Interviewer: The target is the hemerythrin-like metal-binding protein from Sulfuricella: MADAVPWKKEYSVNDPELDEQHKLLIQMINDLHGVIVKKHDPGTVCEVLARLIHYTRTHFEEEEALMRNSDFPGYEAHKARHEQFINEVEALKRRAKMSHGSEQLVGMEMLFKLKDWLVDHIVVMDMDYSRHVQSRSAVRGTVKSWLGKFG

The starting minibinder is: NRAAEMINDVFKILTKAFEKYTEIFDFDKDKGNEKMKKLVALNRKALDIKDTATEEEAKKMEKAVEKAEKELEDYAEELKAQ

This is the structural model for those sequences.
């Protein structure tokens, strides 16, 4: 079965560490898709959702720490969007637990939310942050080079 | 409980439609995505009312799900004819 969400070069935020985290999120989305479409594993949807939520929280916490440490002016807005997304996926996880044989459709709802959110997160939200960090690194490098010449 | 039996039938129809759709699903095809999103929305609504649905609500849901399943079946046949 082909990947539900293949990695595309348009998803790169030109930051190798963030790109690897986003690739892992995409791989987990593809793993969830495989679990959902397999008729023999309907009871594992809730466990895979819990794993996804846990990793997503960890990814968000790391991004938020990077944003704080770089004085990113959009930090509070990004944090609020992260919290909103987590609340939405936790609600889906609870719905899957209450499901009566339709857990696969709840999982598919999660997949659509993850795919749409991840692309928006990468293209708009994380790209803005990546540009901020790269701009600061370029300026800091220039200052270090200049000071080294005079020091 | 008659409304509860109807809602259980709604979930059976939704699951059957999902099983048919997984064979032709492609996240990159807008038409297929729209039909899967419709099934997902109907499943969400059925879950929201499963414990409180009246017979009238359950019957309306059953008809909506049957229509969505038929549309999916017609789409699958259209793809096979390509």
């Amino acid at each position: 079965m082909a990947d539900a969400v293949p990695w595309k070069k348009e998803y790169s935020v030109n930051d190798p560490e963030l790109d690897e985290q986003h690739k892992l999120l995409i791989q987990m989305i593809n793993d969830l898709h495989g679990v959902i479409v397999k008729k023999h594993d309907p009871g594992t949807v809730c466990e895979v959702l819990a794993r996804l939520i846990h990793y997503t929280r960890t990814h968000f916490e790391e991004e938020e720490a990077l944003m704080r440490n770089s004085d990113f002016p959009g930090y509070e807005a990004h944090k609020a969007r992260h919290e909103q997304f987590i609340n939405e996926v936790e609600a889906l996880k609870r719905r899957a637990k209450m499901s009566h044989g339709s857990e696969q459709l709840v999982g598919m709802e999660m997949l659509f939310k993850l795919k749409d959110w991840l692309v928006d997160h990468i293209v708009v939200m994380d790209m803005d942050y990546s540009r901020h960090v790269q701009s600061r690194s370029a300026v800091r490098g220039t200052v270090k080079s200049w000071l080294g010449k005079f020091g | 409980n008659r409304a509860a039996e109807m809602i259980n039938d709604v979930f059976k129809i939704l699951t059957k439609a999902f099983e048919k759709y997984t064979e032709i699903f492609d996240f990159d095809k807008d038409k297929g995505n729209e039909k899967m999103k419709k099934l997902v929305a109907l499943n969400r609504k059925a879950l929201d009312i499963k414990d409180t649905a009246t017979e009238e609500e359950a019957k309306k849901m059953e008809k909506a799900v049957e229509k969505a399943e038929k549309e999916l079946e017609d789409y699958a046949e259209e793809l096979k004819a390509q």

Designer: Every structure and binding outcome here comes from computation, not from experiment.

Interviewer: The first variant is F11Q+M36I+R44E. Binder F11 grazes target H100 and S102, M36 lies against target M108 and F112, and R44 sits beside target R95 while forming a salt bridge with E109. What happens?

Designer: Computed binding goes down sharply, and no reliable complex emerges. Glutamate at 44 might suit the target's R95, but it could repel E109. The other substitutions may contribute too.

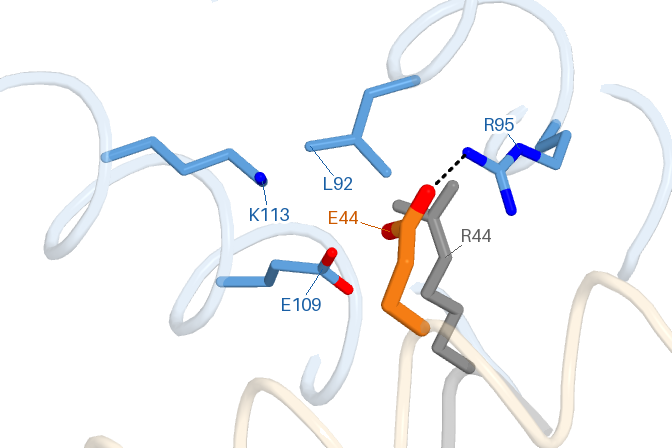
R44E near target R95 and E109, with the old side chain gray, the new one orange and target residues blue. Dashes in these pictures mark polar contacts in a single prediction; only those that persist from model to model count as bonds in the text.

Interviewer: What about F18L+D48G+K50N? Binder F18 rests on target I36, Q104, L105 and M108, D48 brushes target R95, and K50 hydrogen-bonds to target H100.

Designer: The combination is predicted to be strongly deleterious, with no trustworthy placement. Leucine covers less surface than phenylalanine and glycine can weaken a helix, but I can't separate these effects.

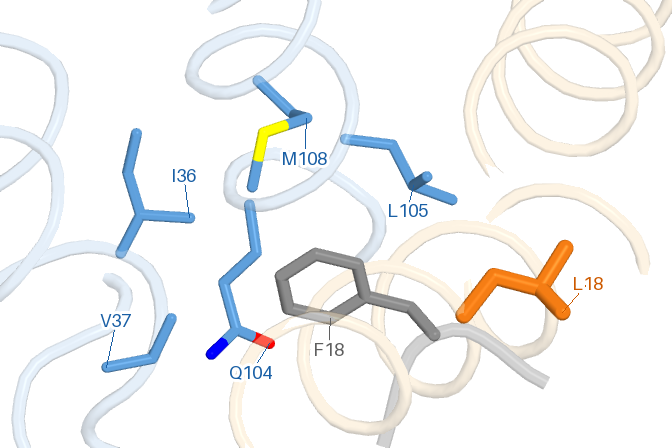
F18L laid onto the earlier pose, near target I36, L105 and M108.

Interviewer: Next is T15N+D30E+L47F. Binder T15 hydrogen-bonds to the backbone of target G101, D30 has no stable contact, and L47 leans on target R95.

Designer: Computed binding goes up, making this the running best. N15 keeps the hydrogen bond and adds contact with target S102, while E30 stays unengaged. F47 reaches target M98 as well as R95. An aromatic ring plausibly suits those long side chains, though the credit belongs to the set.

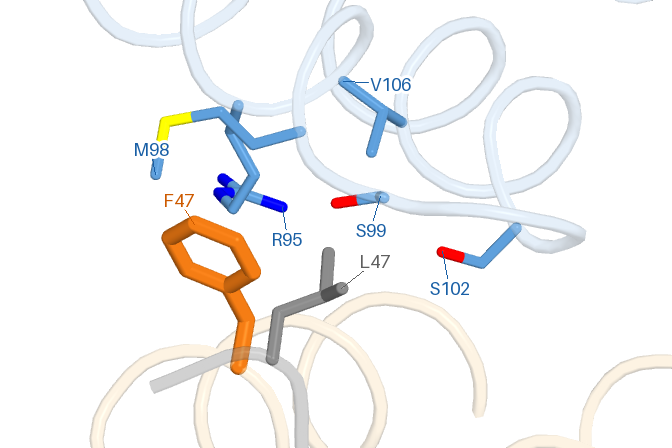
L47F beside target R95 and M98.

Interviewer: From there, L14F+F25R+R44H+F47E? Binder L14 skims target L105, F25 covers target M108 and F112, R44 pairs with target E109, and F47 meets target R95 and M98.

Designer: Computed binding goes down steeply. F14 settles against target L105, H44 hydrogen-bonds to E109, and E47 forms a salt bridge with R95. However, R25 finds no lasting partner and the M98 contact disappears. The new interactions probably can't repay the lost hydrophobic cover.

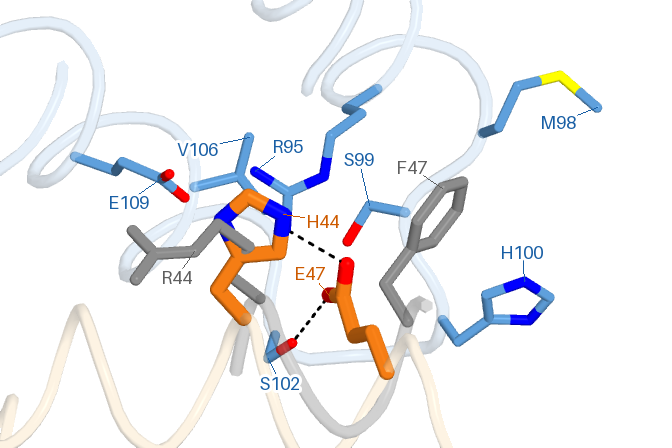
F47E and R44H near target R95, M98 and E109.

Interviewer: And F11L+F18I+F27T+L39Q? Binder F11 and L39 lightly touch target S102 and L105, respectively. F18 sits on the target's I36 and L105 patch, and F27 contacts target A4, H33, L111, F112 and K115.

Designer: That is predicted to be highly deleterious, and the binder's position becomes uncertain. Removing several aromatic rings together could disturb the binder's own fold as well as the interface.

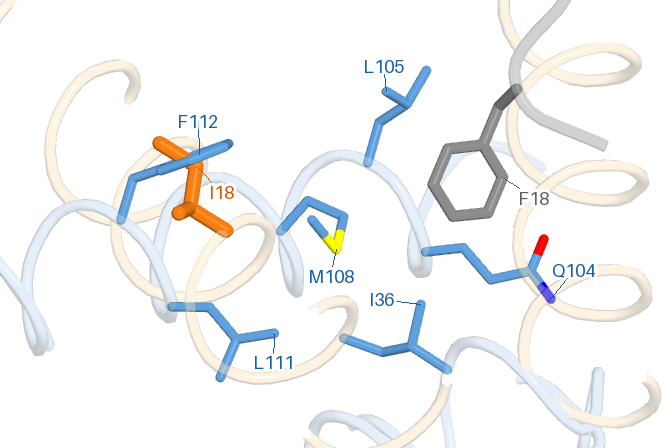
F18I overlaid on the earlier pose, near target I36, L105 and M108.

Interviewer: How does E19D+F25I+V40F+N43H fare? Binder E19 grazes target K39, F25 covers target M108 and F112, V40 meets target M108, E109 and F112, and N43 touches target L105.

Designer: It is predicted to be beneficial and becomes the running best. D19 and I25 keep their predecessors' partners. F40 extends to target L105, and H43 lies against it while hydrogen-bonding to target R95 and S102. The larger rings likely fill space along the target helix, with histidine also satisfying polar neighbours.

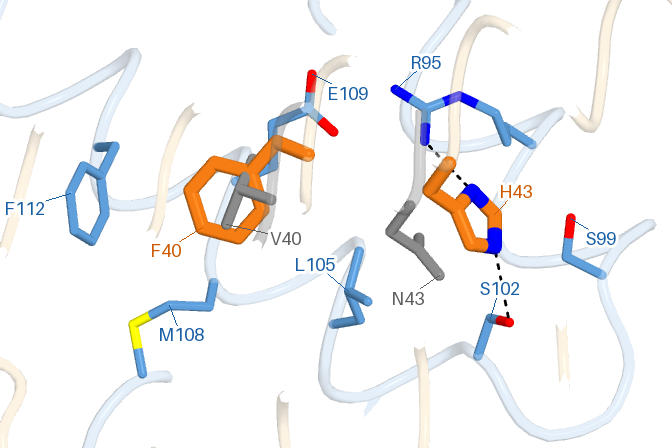
V40F and N43H among target R95, S102, L105 and M108.

Interviewer: Then I25M+N33W+K37I. Binder I25 contacts target M108 and F112. N33 and K37 also touch target F112, and K37 forms a salt bridge with target D116.

Designer: Computed binding goes down a long way. W33 reaches target F112 and K115, but M25 only brushes target H33, and I37 loses the salt bridge and most of its F112 contact. Extra hydrophobicity seems of little use when side chains leave their partners.

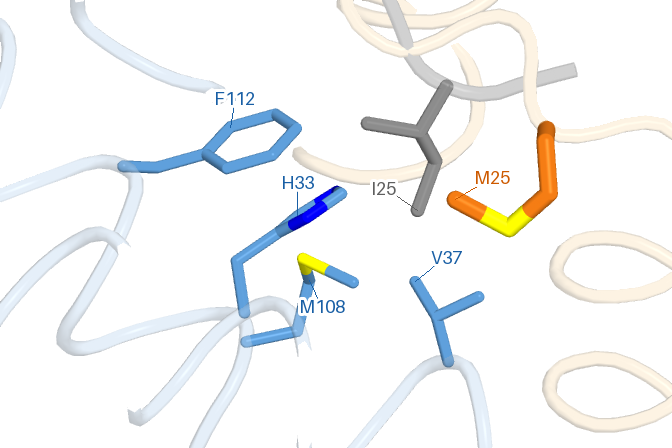
I25M near target H33, M108 and F112.

Interviewer: What of L14Y+D19A+F47E? Binder L14 and D19 are in slight contact with target L105 and K39, respectively, while F47 lies on target R95 and M98.

Designer: The set is predicted to be severely deleterious, leaving no dependable model of the complex. Glutamate at 47 again accompanies a loss, so a charge opposite to the target's R95 may be insufficient, although it is never changed alone.

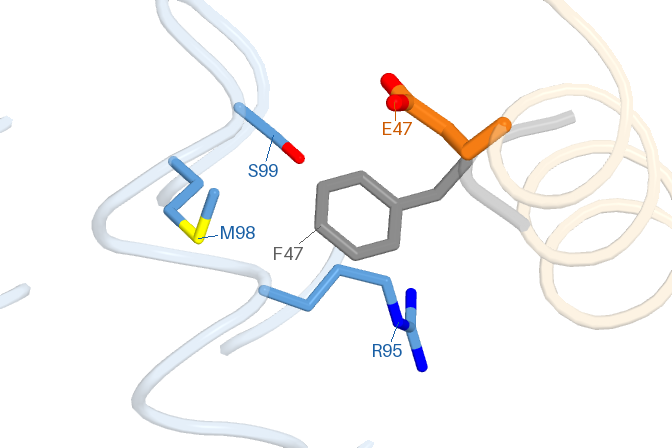
F47E placed on the earlier pose, beside target R95 and M98.

Interviewer: Consider F18A+F27E+F47H+V65A. Binder F18 touches target I36, Q104, L105 and M108, F27 spans a patch including target A4, F112 and K115, and F47 meets target R95 and M98. V65 has no regular partner.

Designer: This is predicted to be roughly neutral, so the running best stays. A18 retains target L105 and M108, H47 retains R95, and E27 and A65 make no stable contact. Binder T22 gains target M108 and I25 gains L111, which may compensate. These phenylalanines appear replaceable in some settings, so earlier losses can't simply be pinned on them.

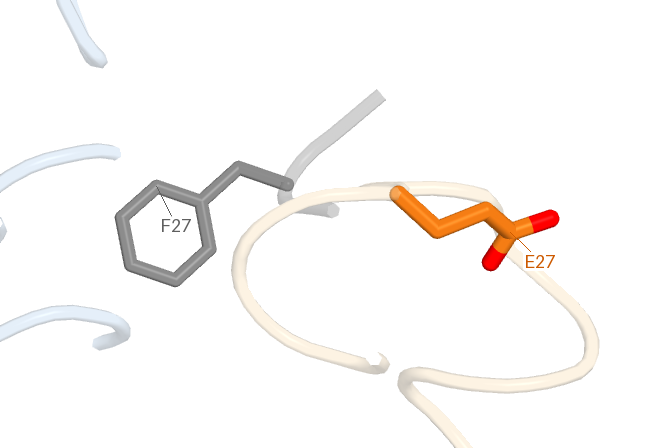
F27E, with the old binder laid onto the new pose and no target residue close enough to draw.

Interviewer: And D28E+M36R+F40M+R44K? Binder D28 brushes target K115, M36 touches target F112, F40 spans target L105, M108, E109 and F112, and R44 bridges to target E109.

Designer: Computed binding goes down. E28 gains a salt bridge with target K115, and R36 still meets F112. But M40 gives up L105 and F112, K44 loses the E109 bridge, and binder I25 leaves M108 and F112. Thinner coverage of that helix is the likely cost.

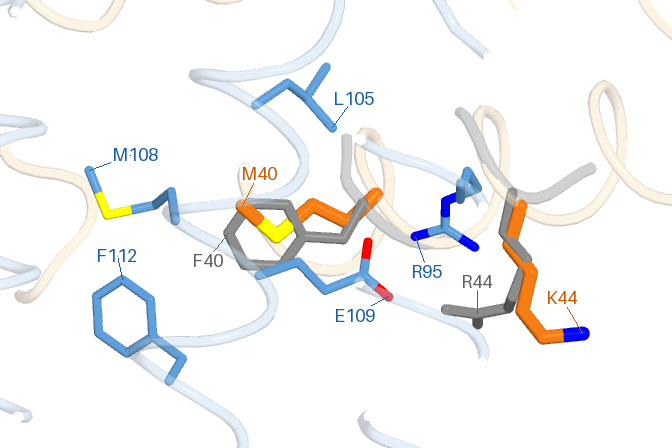
F40M and R44K facing target L105, E109 and F112.

Interviewer: Next, F18N+K37V+H43W+F47H. Binder F18 occupies the patch around target L105, K37 pairs with target D116, H43 hydrogen-bonds to target R95 and S102, and F47 contacts target R95 and M98.

Designer: A large drop in computed binding follows, and the binder shifts. W43 touches more of the target, including S99 and V106, but loses the hydrogen bond to R95. N18 keeps only L105, V37 disengages, and H47 makes just glancing contacts. Tryptophan's bulk may displace the binder while the other substitutions loosen its hold.

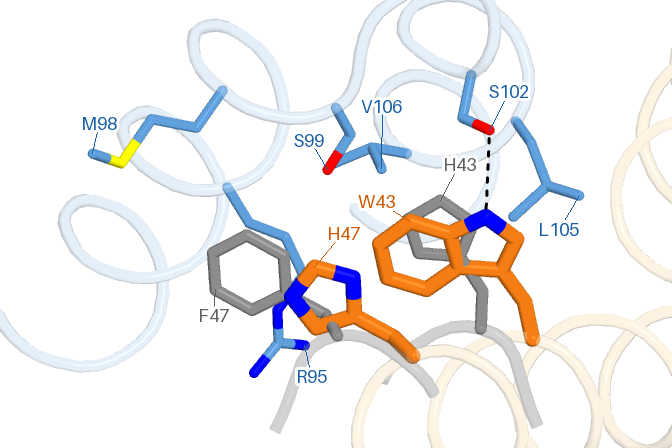
H43W and F47H near target R95, S99, S102 and V106.

Interviewer: What does T22A+I25A+H43R+F47R do? Binder T22 touches target V37, I25 touches target M108 and F112, and H43 and F47 both lie against target R95.

Designer: It is predicted to be very deleterious, with no credible binding arrangement. The arginines would bring positive charge beside the target's R95, and the alanines remove packing surface. Either could be responsible.

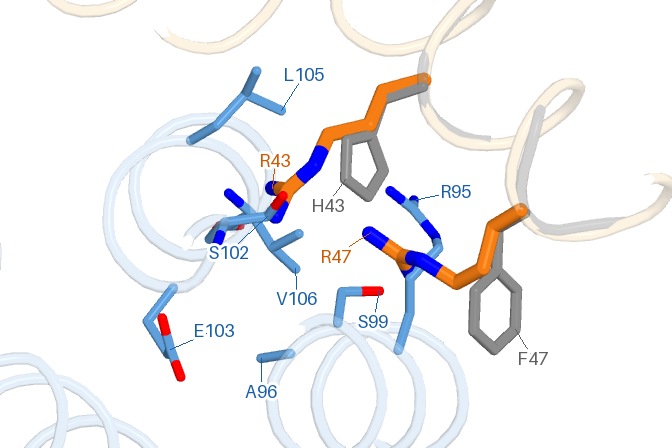
H43R and F47R superimposed on the earlier pose, around target R95 and S102.

Interviewer: Now F18Y+T22Y+F40L+H43L. Binder F18 and F40 share target L105 and M108, T22 meets target V37, and H43 hydrogen-bonds to target R95 and S102.

Designer: Computed binding goes down heavily, and the placement is unreliable. Leucine can't supply histidine's hydrogen bonds, and the tyrosines may crowd the interface, but there are no dependable contacts to confirm this.

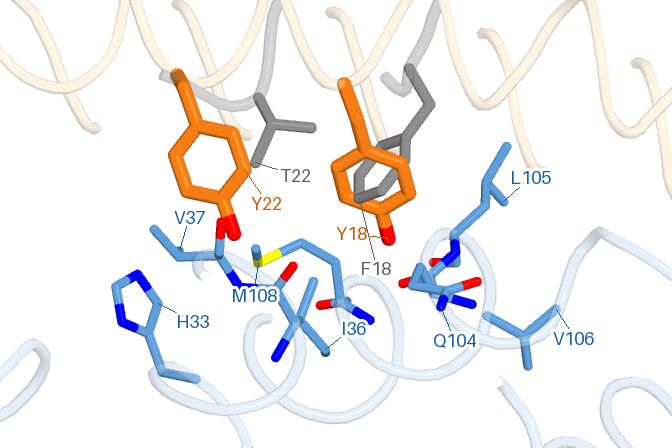
F18Y and T22Y laid onto the earlier pose, near target I36, V37 and M108.

Interviewer: How about T22I+F27V+D28W+R44F? Binder T22 touches target V37, F27 reaches target F112 and its surroundings, D28 skims target K115, and R44 pairs with target E109.

Designer: These are predicted to be strongly deleterious together, and no convincing complex forms. Phenylalanine at 44 can't form the salt bridge, and tryptophan might disrupt the binder's loop. Losing F27 is a weaker explanation, given the earlier neutral variant.

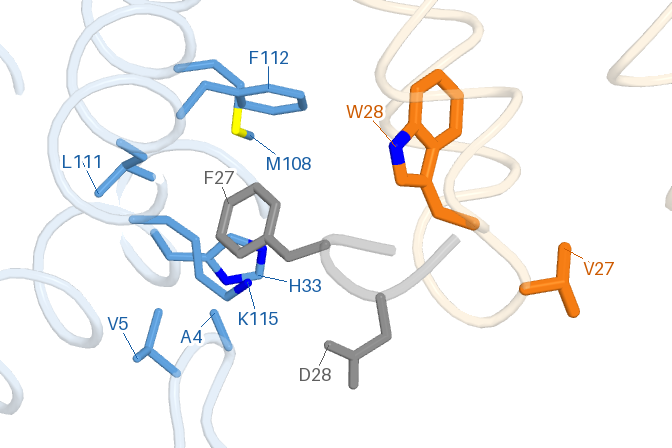
F27V and D28W overlaid on the earlier pose, near target A4, F112 and K115.

Interviewer: And N15D+T22V+F27A+N33S? Binder N15 hydrogen-bonds to target G101 and S102, T22 touches target V37, and F27 and N33 both contact target F112.

Designer: Computed binding stays about level, and the running best is unchanged. D15 keeps the S102 bond, S33 keeps F112, V22 grazes target K39 and M108, and A27 is out of contact. Binder I25 loses its partners, but D26 gains a hydrogen bond to target H33. The loop seems able to trade contacts.

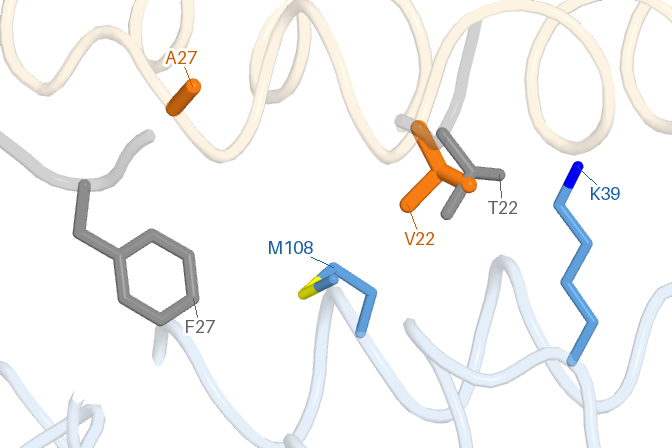
F27A and T22V near target K39 and M108, with the old binder laid onto the new pose.

Interviewer: Then L14Y+F18L+I25L+H43Y. Binder L14 brushes target L105, F18 and I25 share target M108, and H43 hydrogen-bonds to target R95 and S102.

Designer: Computed binding goes down markedly, with the pose unresolved. Tyrosines at 14 and 43 could crowd the target's L105. Both L14Y and F18L have appeared in earlier losses, always with other substitutions.

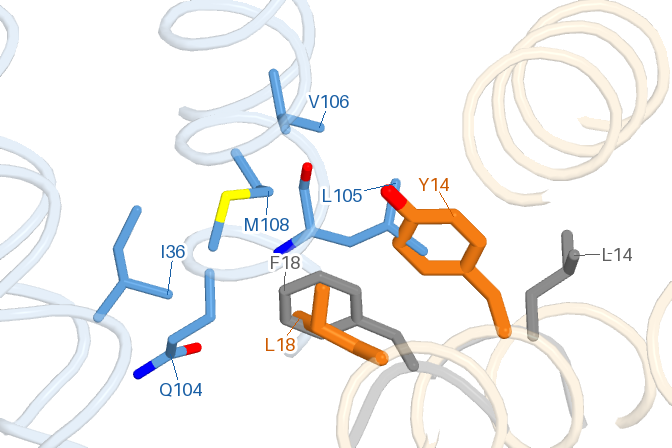
F18L and L14Y placed on the earlier pose, around target L105 and M108.

Interviewer: What about F11M+I25F+M61L+V65A? Binder I25 lies against target M108 and F112, while F11, M61 and V65 have no persistent target contact.

Designer: Computed binding goes up, and this becomes the running best. The restored F25 meets the same partners, and M11, L61 and A65 remain off the interface. Binder E23 gains a salt bridge with target K39, while K37 loses its bridge to target D116. A better fit at 25 or better internal packing could contribute, but the contacts don't settle it.

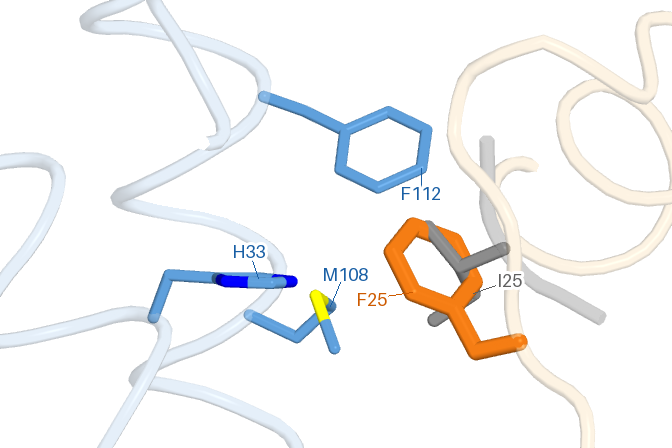
I25F beside target M108 and F112.

Interviewer: And F25H+F27L+F40H? Binder F25 covers target M108 and F112, F27 touches target A4, F112 and K115, and F40 spans target L105, M108, E109 and F112.

Designer: The variant is predicted to be deleterious. H40 keeps those partners and adds hydrogen bonding to the target backbone, but H25 merely grazes target H33, L27 disengages, and the links to target K39 vanish. Histidine's polarity probably suits the M108 and F112 surface less well.

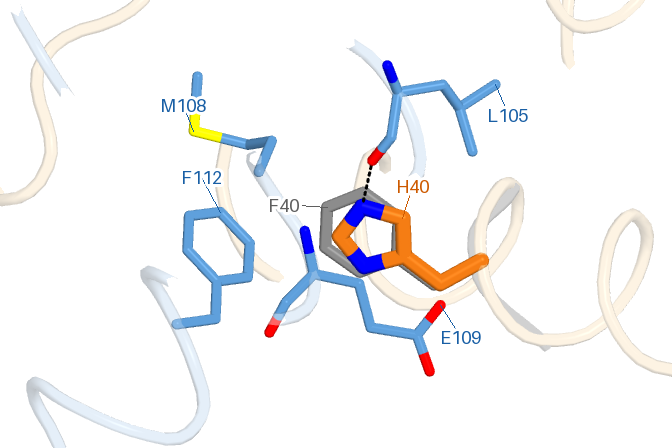
F40H against target L105, M108, E109 and F112.

Interviewer: Which design is best overall?

Designer: The one carrying F11M+T15N+E19D+D30E+V40F+N43H+L47F+M61L+V65A, with F25 back as it began. Its modelled interface is confident, and its computed binding is far above the start: NRAAEMINDVMKILNKAFDKYTEIFDFDKEKGNEKMKKLFALHRKAFDIKDTATEEEAKKLEKAAEKAEKELEDYAEELKAQ

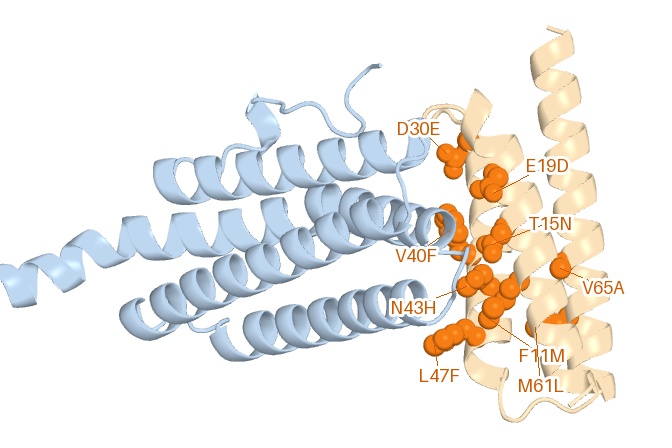
The final complex, with the target pale blue, the binder pale orange and side chains that differ from the start as orange spheres.

Interviewer: What does this target want from a binder?

Designer: The predictions favor hydrophobic cover over target L105, M108 and F112, supplied by phenylalanines at binder positions 18, 25 and 40. Isoleucine also serves at 25, and one neutral variant tolerates alanine at 18. F27 adds contact but appears dispensable.

Around target R95, M98 and S102, they favor phenylalanine at binder 47, histidine at 43 for packing and hydrogen bonds, and a small polar residue such as asparagine at 15. Arginine at 44 pairs with target E109, and every variant replacing it loses computed binding.

They disfavor charged residues at binder 47, polar ones at 25, larger rings at 14 and 43, and trading hydrophobic cover for a salt bridge. Since the substitutions all come in groups, these preferences remain inferences.